An aspartate in a loop, flanked by two more aspartates and lying beside a strand surface of valines, marks the site on our target, an HMA domain-containing protein from the Bacteroidota/Chlorobiota group. Our binder is a helical minibinder of 78 residues. Every structure and outcome here is computed, and no affinity has been measured.

The target: MDVLVFKTNVKSKNALRDIQLQLSQIPDILKWNLDLADCDKVLRIETISLSAQKIIDILHTLGFQCEEL

The starting design: NLKEKIQKRIIQSITKELLKKLRKAGLSDSVAIEIMIEALKELKKINTEHAKRAIKKLALSLGFNSKVASYIIEKGMN

The predicted pose of the binder on its target:
Amino acid sequence: MDVLVFKTNVKSKNALRDIQLQLSQIPDILKWNLDLADCDKVLRIETISLSAQKIIDILHTLGFQCEEL
Amino acid sequence: NLKEKIQKRIIQSITKELLKKLRKAGLSDSVAIEIMIEALKELKKINTEHAKRAIKKLALSLGFNSKVASYIIEKGMN
Repeated sequence: MDVLVFKTNVKSKNALRDIQLQLSQIPDILKWNLDLADCDKVLRIETISLSAQKIIDILHTLGFQCEEL
Repeated sequence: NLKEKIQKRIIQSITKELLKKLRKAGLSDSVAIEIMIEALKELKKINTEHAKRAIKKLALSLGFNSKVASYIIEKGMN
């Protein structure tokens, strides 16, 4: 199991709905959360073997900034 | 500059190794937090901003939330 941690610019609970729809389609994601109270809007993902680049690409497609910490 | 890149790589290497050790050790949350506070006190001597970023990543990777990560950074910076 790997843990991936990203800084994002996600700002709203509505944006989390779009993210959840995309991430729920990936069976290798075991758990995730995004902390809107954090100044870096941290996205934390527990995964079997998913690459950080796949997550970055997904957030970019949804219109968000995303960089691995 | 080359000095800052070297400092960043040293700090990242140390915190990656610390992550592996903390995962294996099975320590209580309070002991793990104290270890991260002490690690930040030493790593900030190399480069303060890289140390803070690396310790935040370490705490979050271990499953602590942002409030705990902020506490660790505050205590390590004093």

That aspartate is the target's D38, and its neighbours are D35 and D40. The binder meets the site with R53, K56, K57, L60 and S61 on helix 3, and S66 on helix 4. Mutations are always in the binder, and each variant is made from, and compared with, the best design so far.

Before S66N goes on an order sheet, does it hurt predicted binding?

Prediction: Yes, binding suffers. The binder's S66 hydrogen-bonds to the target's D35 and D38 and rests against D38. Asparagine can also donate hydrogen bonds, but perhaps not with the geometry these carboxylates need. The variant has no reliably modelled pose, and we keep the starting design.

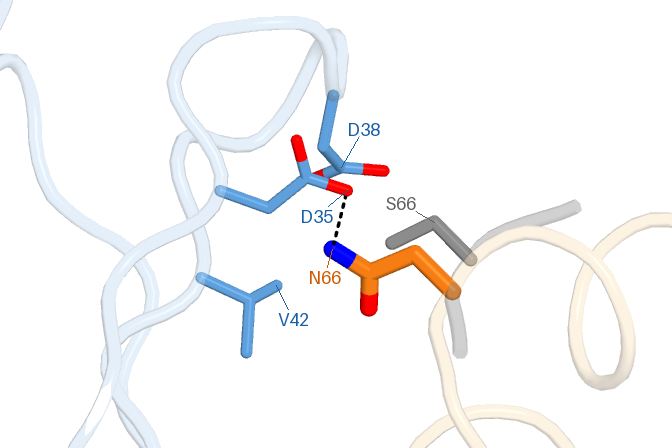
S66N near the target's D35, D38 and V42, with the old side chain gray, the new one orange and target residues blue. Only one of the repeated predictions is pictured each time, with dashes for its possible hydrogen bonds; only those that persist from model to model count as bonds in the text.

What is your verdict on K57E+L60F: tighter, looser or the same?

Prediction: Much looser. The binder's K57 lies against the target's L69 and hydrogen-bonds to its backbone. L60 covers the target's V5 and V42, while its own backbone bonds to R44. Glutamate brings negative charge to an acidic site and phenylalanine reshapes the valine contact. Either could be responsible, and no dependable pose emerges to separate them.

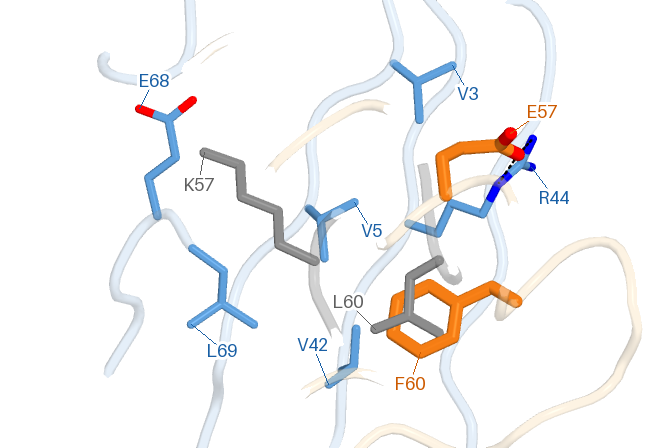
K57E+L60F with the target's V5, V42, R44, E68 and L69.

Does S66H sacrifice predicted binding strength?

Prediction: Yes, strength is sacrificed. Like asparagine, histidine is polar, yet it may be unable to reproduce serine's hydrogen bonds to the target's D35 and D38. That is only an inference, since the binder's placement becomes uncertain.

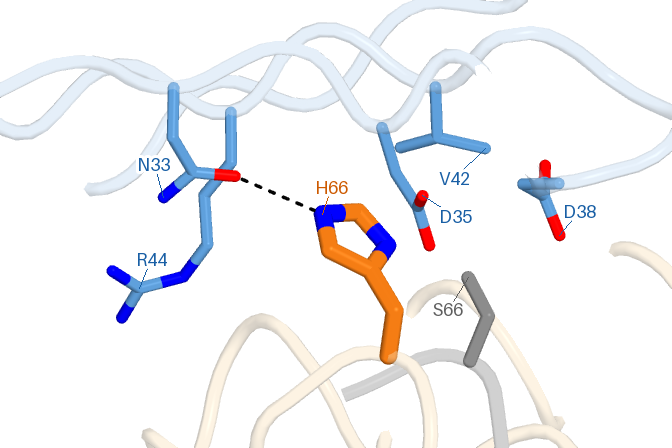
S66H with the target's N33, D35 and D38.

Does K56F+L60I make the binder stick better in the model?

Prediction: No, it makes binding worse. The binder's K56 forms salt bridges with the target's D38 and D40, which phenylalanine cannot do. Isoleucine keeps position 60 hydrophobic but presents a different shape to V5 and V42. The lost charge is a plausible cause, though with paired mutations and no trustworthy pose we cannot assign blame.

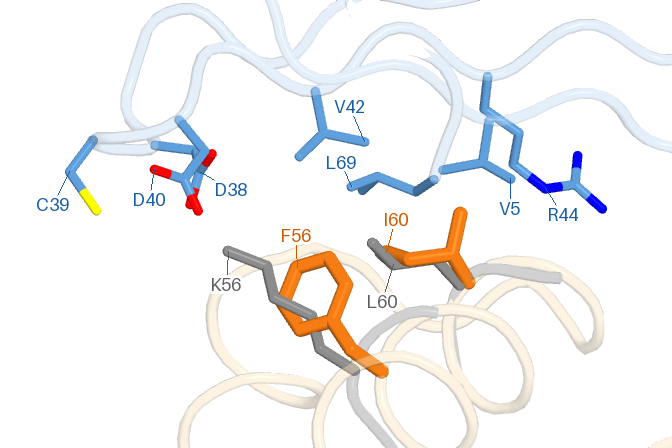
K56F+L60I with the target's V5, D38, D40 and V42.

How does predicted binding shift, if at all, with R53Y?

Prediction: It shifts downward. On helix 3, R53 makes a salt bridge with the target's E67. Tyrosine has neither arginine's charge nor its flexibility, which may explain why the variant finds no convincing position on the target.

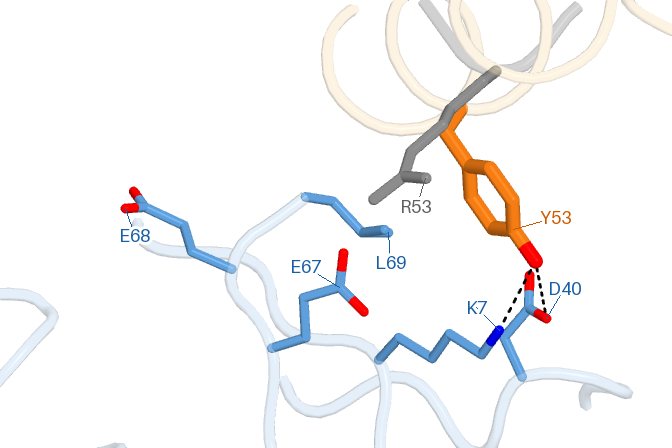
R53Y with the target's E67, E68 and L69.

Can you determine whether predicted binding rises after K57F?

Prediction: No, it falls. Phenylalanine might seem a natural partner for the target's L69, but lysine offers both a hydrocarbon stem to lean on it and an amine to bond to its backbone. The ring has no such donor, a likely cost, although the new pose is too uncertain to inspect.

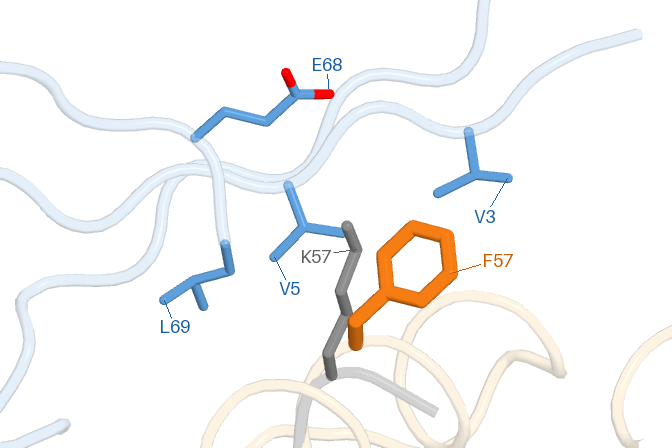
K57F with the target's V3, V5, E68 and L69.

Suppose we order R53H: should we expect it to hurt binding?

Prediction: Yes, binding suffers. Histidine is shorter than arginine and mostly uncharged at neutral pH, so it is a poor substitute in the salt bridge to the target's E67. Again there is no settled pose. Both replacements suggest that this position prefers a long, positive side chain, and the starting design remains the best so far.

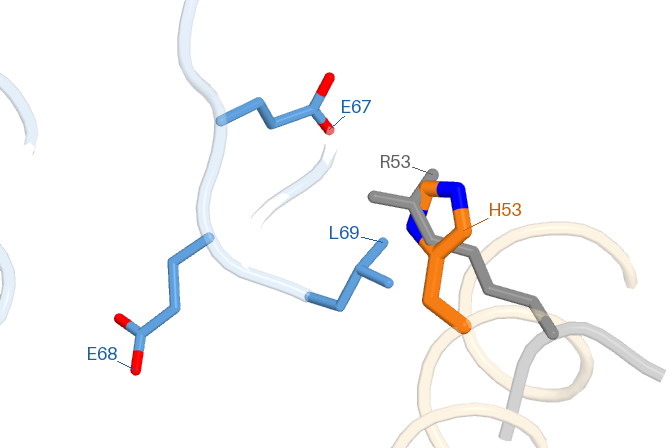
R53H with the target's E67, E68 and L69.

And your verdict on L60Y: tighter, looser or the same?

Prediction: Tighter. Tyrosine keeps leucine's contacts with the target's V5 and V42 and the backbone hydrogen bond to R44. It also reaches D35 and D38, pressing against them and hydrogen-bonding to both. Position 60 faces the border between hydrophobic and acidic surface, and a ring tipped with a hydroxyl appears to serve both sides. We carry L60Y forward.

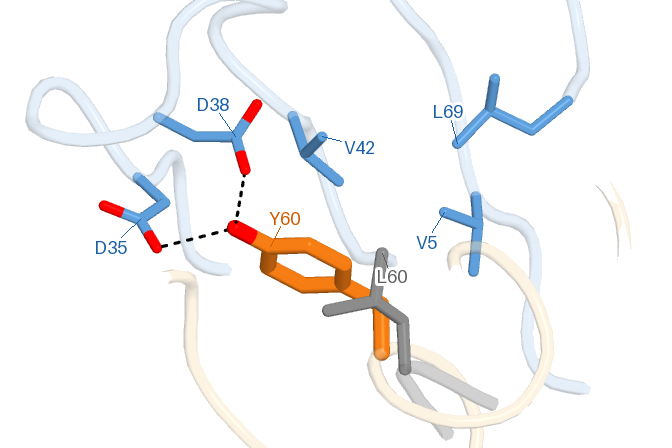
L60Y with the target's V5, D35, D38 and V42.

Does S66Y+K67E give up any predicted binding strength?

Prediction: No, strength improves greatly. With Y60 present, S66 bonds through its backbone to the target's D35 and rests on D38. Tyrosine preserves both interactions and extends onto A37, covering more of the loop. Position 67 has no lasting target contact as lysine or glutamate. The added packing is the visible explanation, but neither mutation is tested alone, so the credit belongs to the pair. Both join the best design so far.

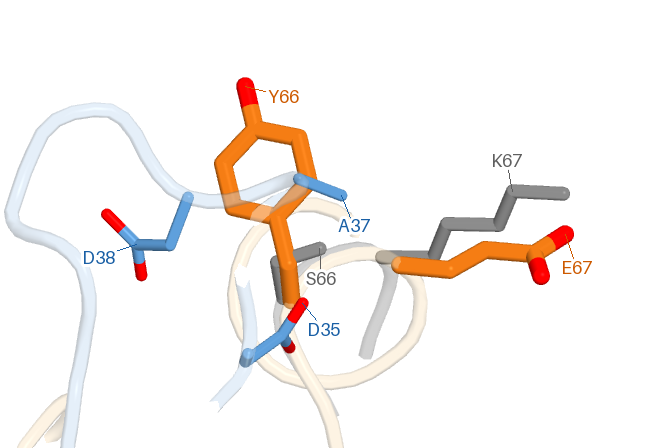
S66Y+K67E with the target's D35, A37 and D38.

Would you expect K57L+S61E to make the binder stick better?

Prediction: No, it makes binding far worse. Leucine cannot supply K57's hydrogen bond to the backbone of the target's L69. The binder's S61 bonds to the target's R44 through its backbone, so glutamate's charge is not needed for that bond, and its bulk may crowd the approach. With no credible pose, both mutations remain suspects.

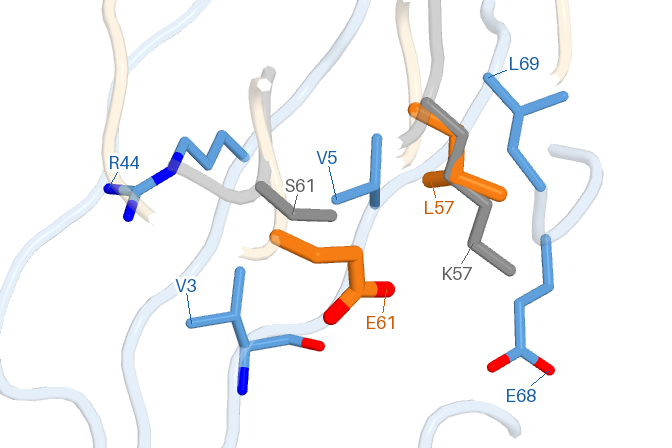
K57L+S61E with the target's R44, E68 and L69.

Which way, if any, does predicted binding shift with Y60F+Y66K?

Prediction: It shifts sharply downward. Phenylalanine lacks the hydroxyl with which Y60 bonds to the target's D35 and D38. Lysine at 66 offers a charge that suits aspartates, but gives up the ring lying on A37 and D38. Either loss could matter, and the complex cannot be modelled with confidence.

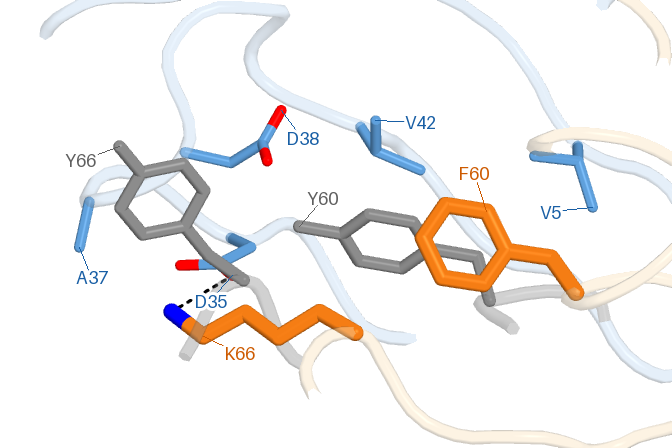
Y60F+Y66K with the target's V5, D35, A37, D38 and V42.

Does predicted binding rise after Q7E+A69S?

Prediction: Yes, it rises. Position 7, on helix 1, makes no persistent target contact before or after. The binder's position 69, on helix 4, goes from no stable contact as alanine to brushing the target's D38 as serine. So faint a contact does little to explain the gain, and we cannot say which mutation provides it. Both are carried forward.

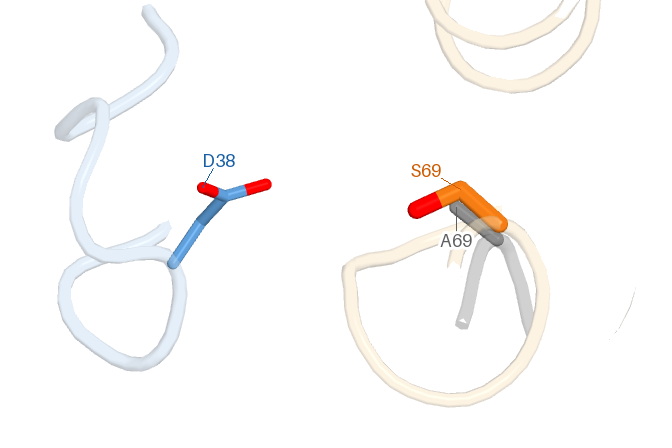
A69S with the target's D38.

If S69Y goes on the order sheet, does it hurt predicted binding?

Prediction: No, it is essentially neutral. Tyrosine loses serine's light touch on the target's D38 and finds no steady partner. Elsewhere, the binder's K56 gains packing against the target's L69, while K57 loses a salt bridge with E68 that the best design so far has acquired. These changes may offset each other, and serine's own contact seems dispensable. We keep S69.

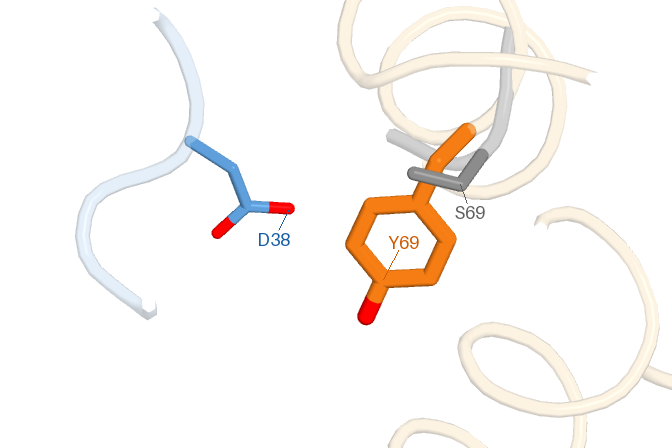
S69Y with the target's D38.

What do you say to K57R+Y60R: tighter, looser or the same?

Prediction: Much looser. R57 retains lysine's interactions with the target's E68 and L69. R60 keeps the backbone bond to R44 and packing on D35 and V42, and forms salt bridges with D35 and D38, but no longer packs on V5 or D38. Although the mutations come together, the contacts point toward position 60, where charge pairing apparently cannot replace the fit of the ring.

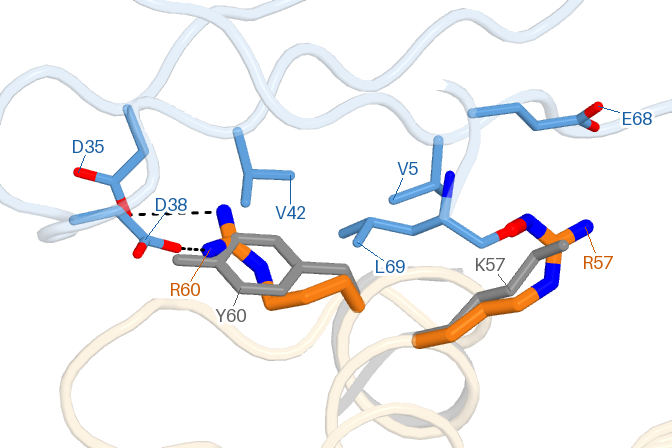
K57R+Y60R with the target's V5, D35, D38, V42, E68 and L69.

Does R23H cost any predicted binding strength?

Prediction: No, strength is about preserved. From helix 1, the binder's R23 only grazes the target's M1 and V3, and histidine holds no regular contact. This edge of the interface probably contributes little. With nothing gained, R23 stays.

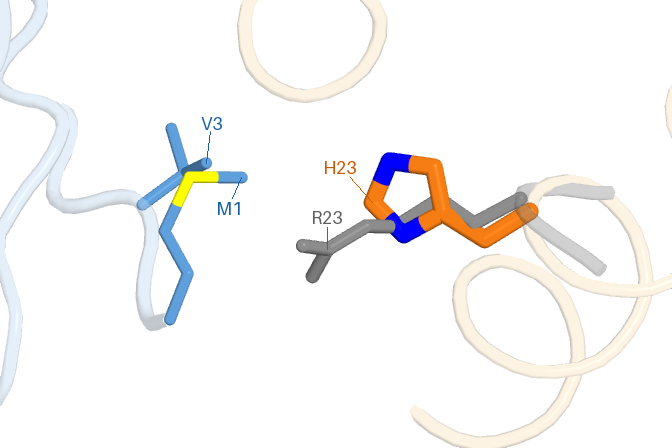
R23H with the target's M1 and V3.

Does Y60M+S61D help the binder stick in the model?

Prediction: No, it makes binding far worse. Methionine could cover the target's V5 and V42 but cannot replace tyrosine's hydrogen bonds to D35 and D38. Aspartate at 61 adds negative charge beside an acidic site and is less comfortable in a helix. No reliable pose shows which matters more, and neither is kept.

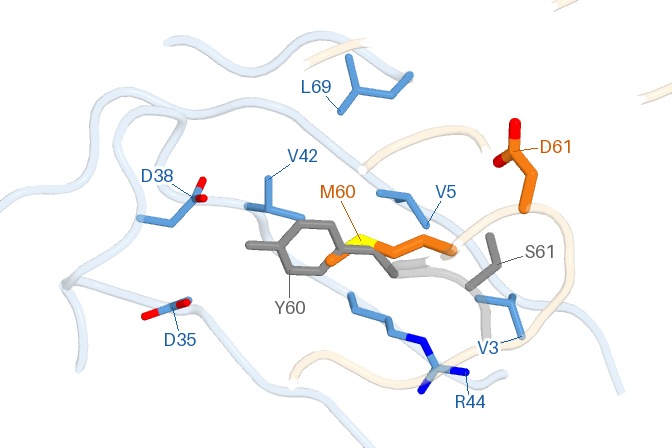
Y60M+S61D with the target's V5, D35, D38, V42 and R44.

The best design overall carries Q7E+L60Y+S66Y+K67E+A69S. It is predicted to bind far better than the start, with a confidently modelled interface.

Its sequence: NLKEKIEKRIIQSITKELLKKLRKAGLSDSVAIEIMIEALKELKKINTEHAKRAIKKLAYSLGFNYEVSSYIIEKGMN

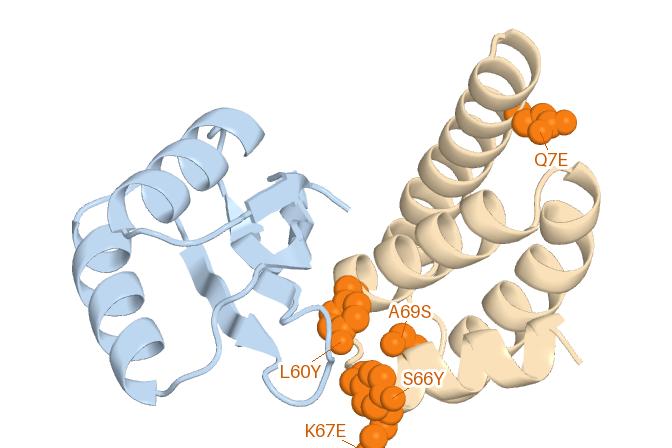
The final complex, with the target pale blue, the binder pale orange and side chains that differ from the start as orange spheres.

What, then, does this target want? The predictions favor tyrosine at binder position 60, with a ring to cover the target's V5 and V42 and a hydroxyl for D35 and D38. This is the only gain traced to a single mutation. They also favor tyrosine at 66, lying on A37 and D38, in company with E67. The pair E7 and S69 helps for reasons that remain unclear.

Around the tyrosines, the predictions favor long, positive side chains: K56 for the target's D38 and D40, K57 for E68 and L69, and R53, which in the final model packs on L69 instead of pairing with E67. Serine suits position 61, where the backbone joins that of residue 60 in bonding to the target's R44.

They disfavor tyrosine or histidine at 53, phenylalanine at 57, and asparagine or histidine at 66. Removing the positive charge at 56, placing an acid at 57 or 61, and replacing Y60 also look unwise, though that evidence comes from paired mutations. Even beside the aspartates, the models suggest that added positive charge is no substitute for a side chain that both packs and hydrogen-bonds.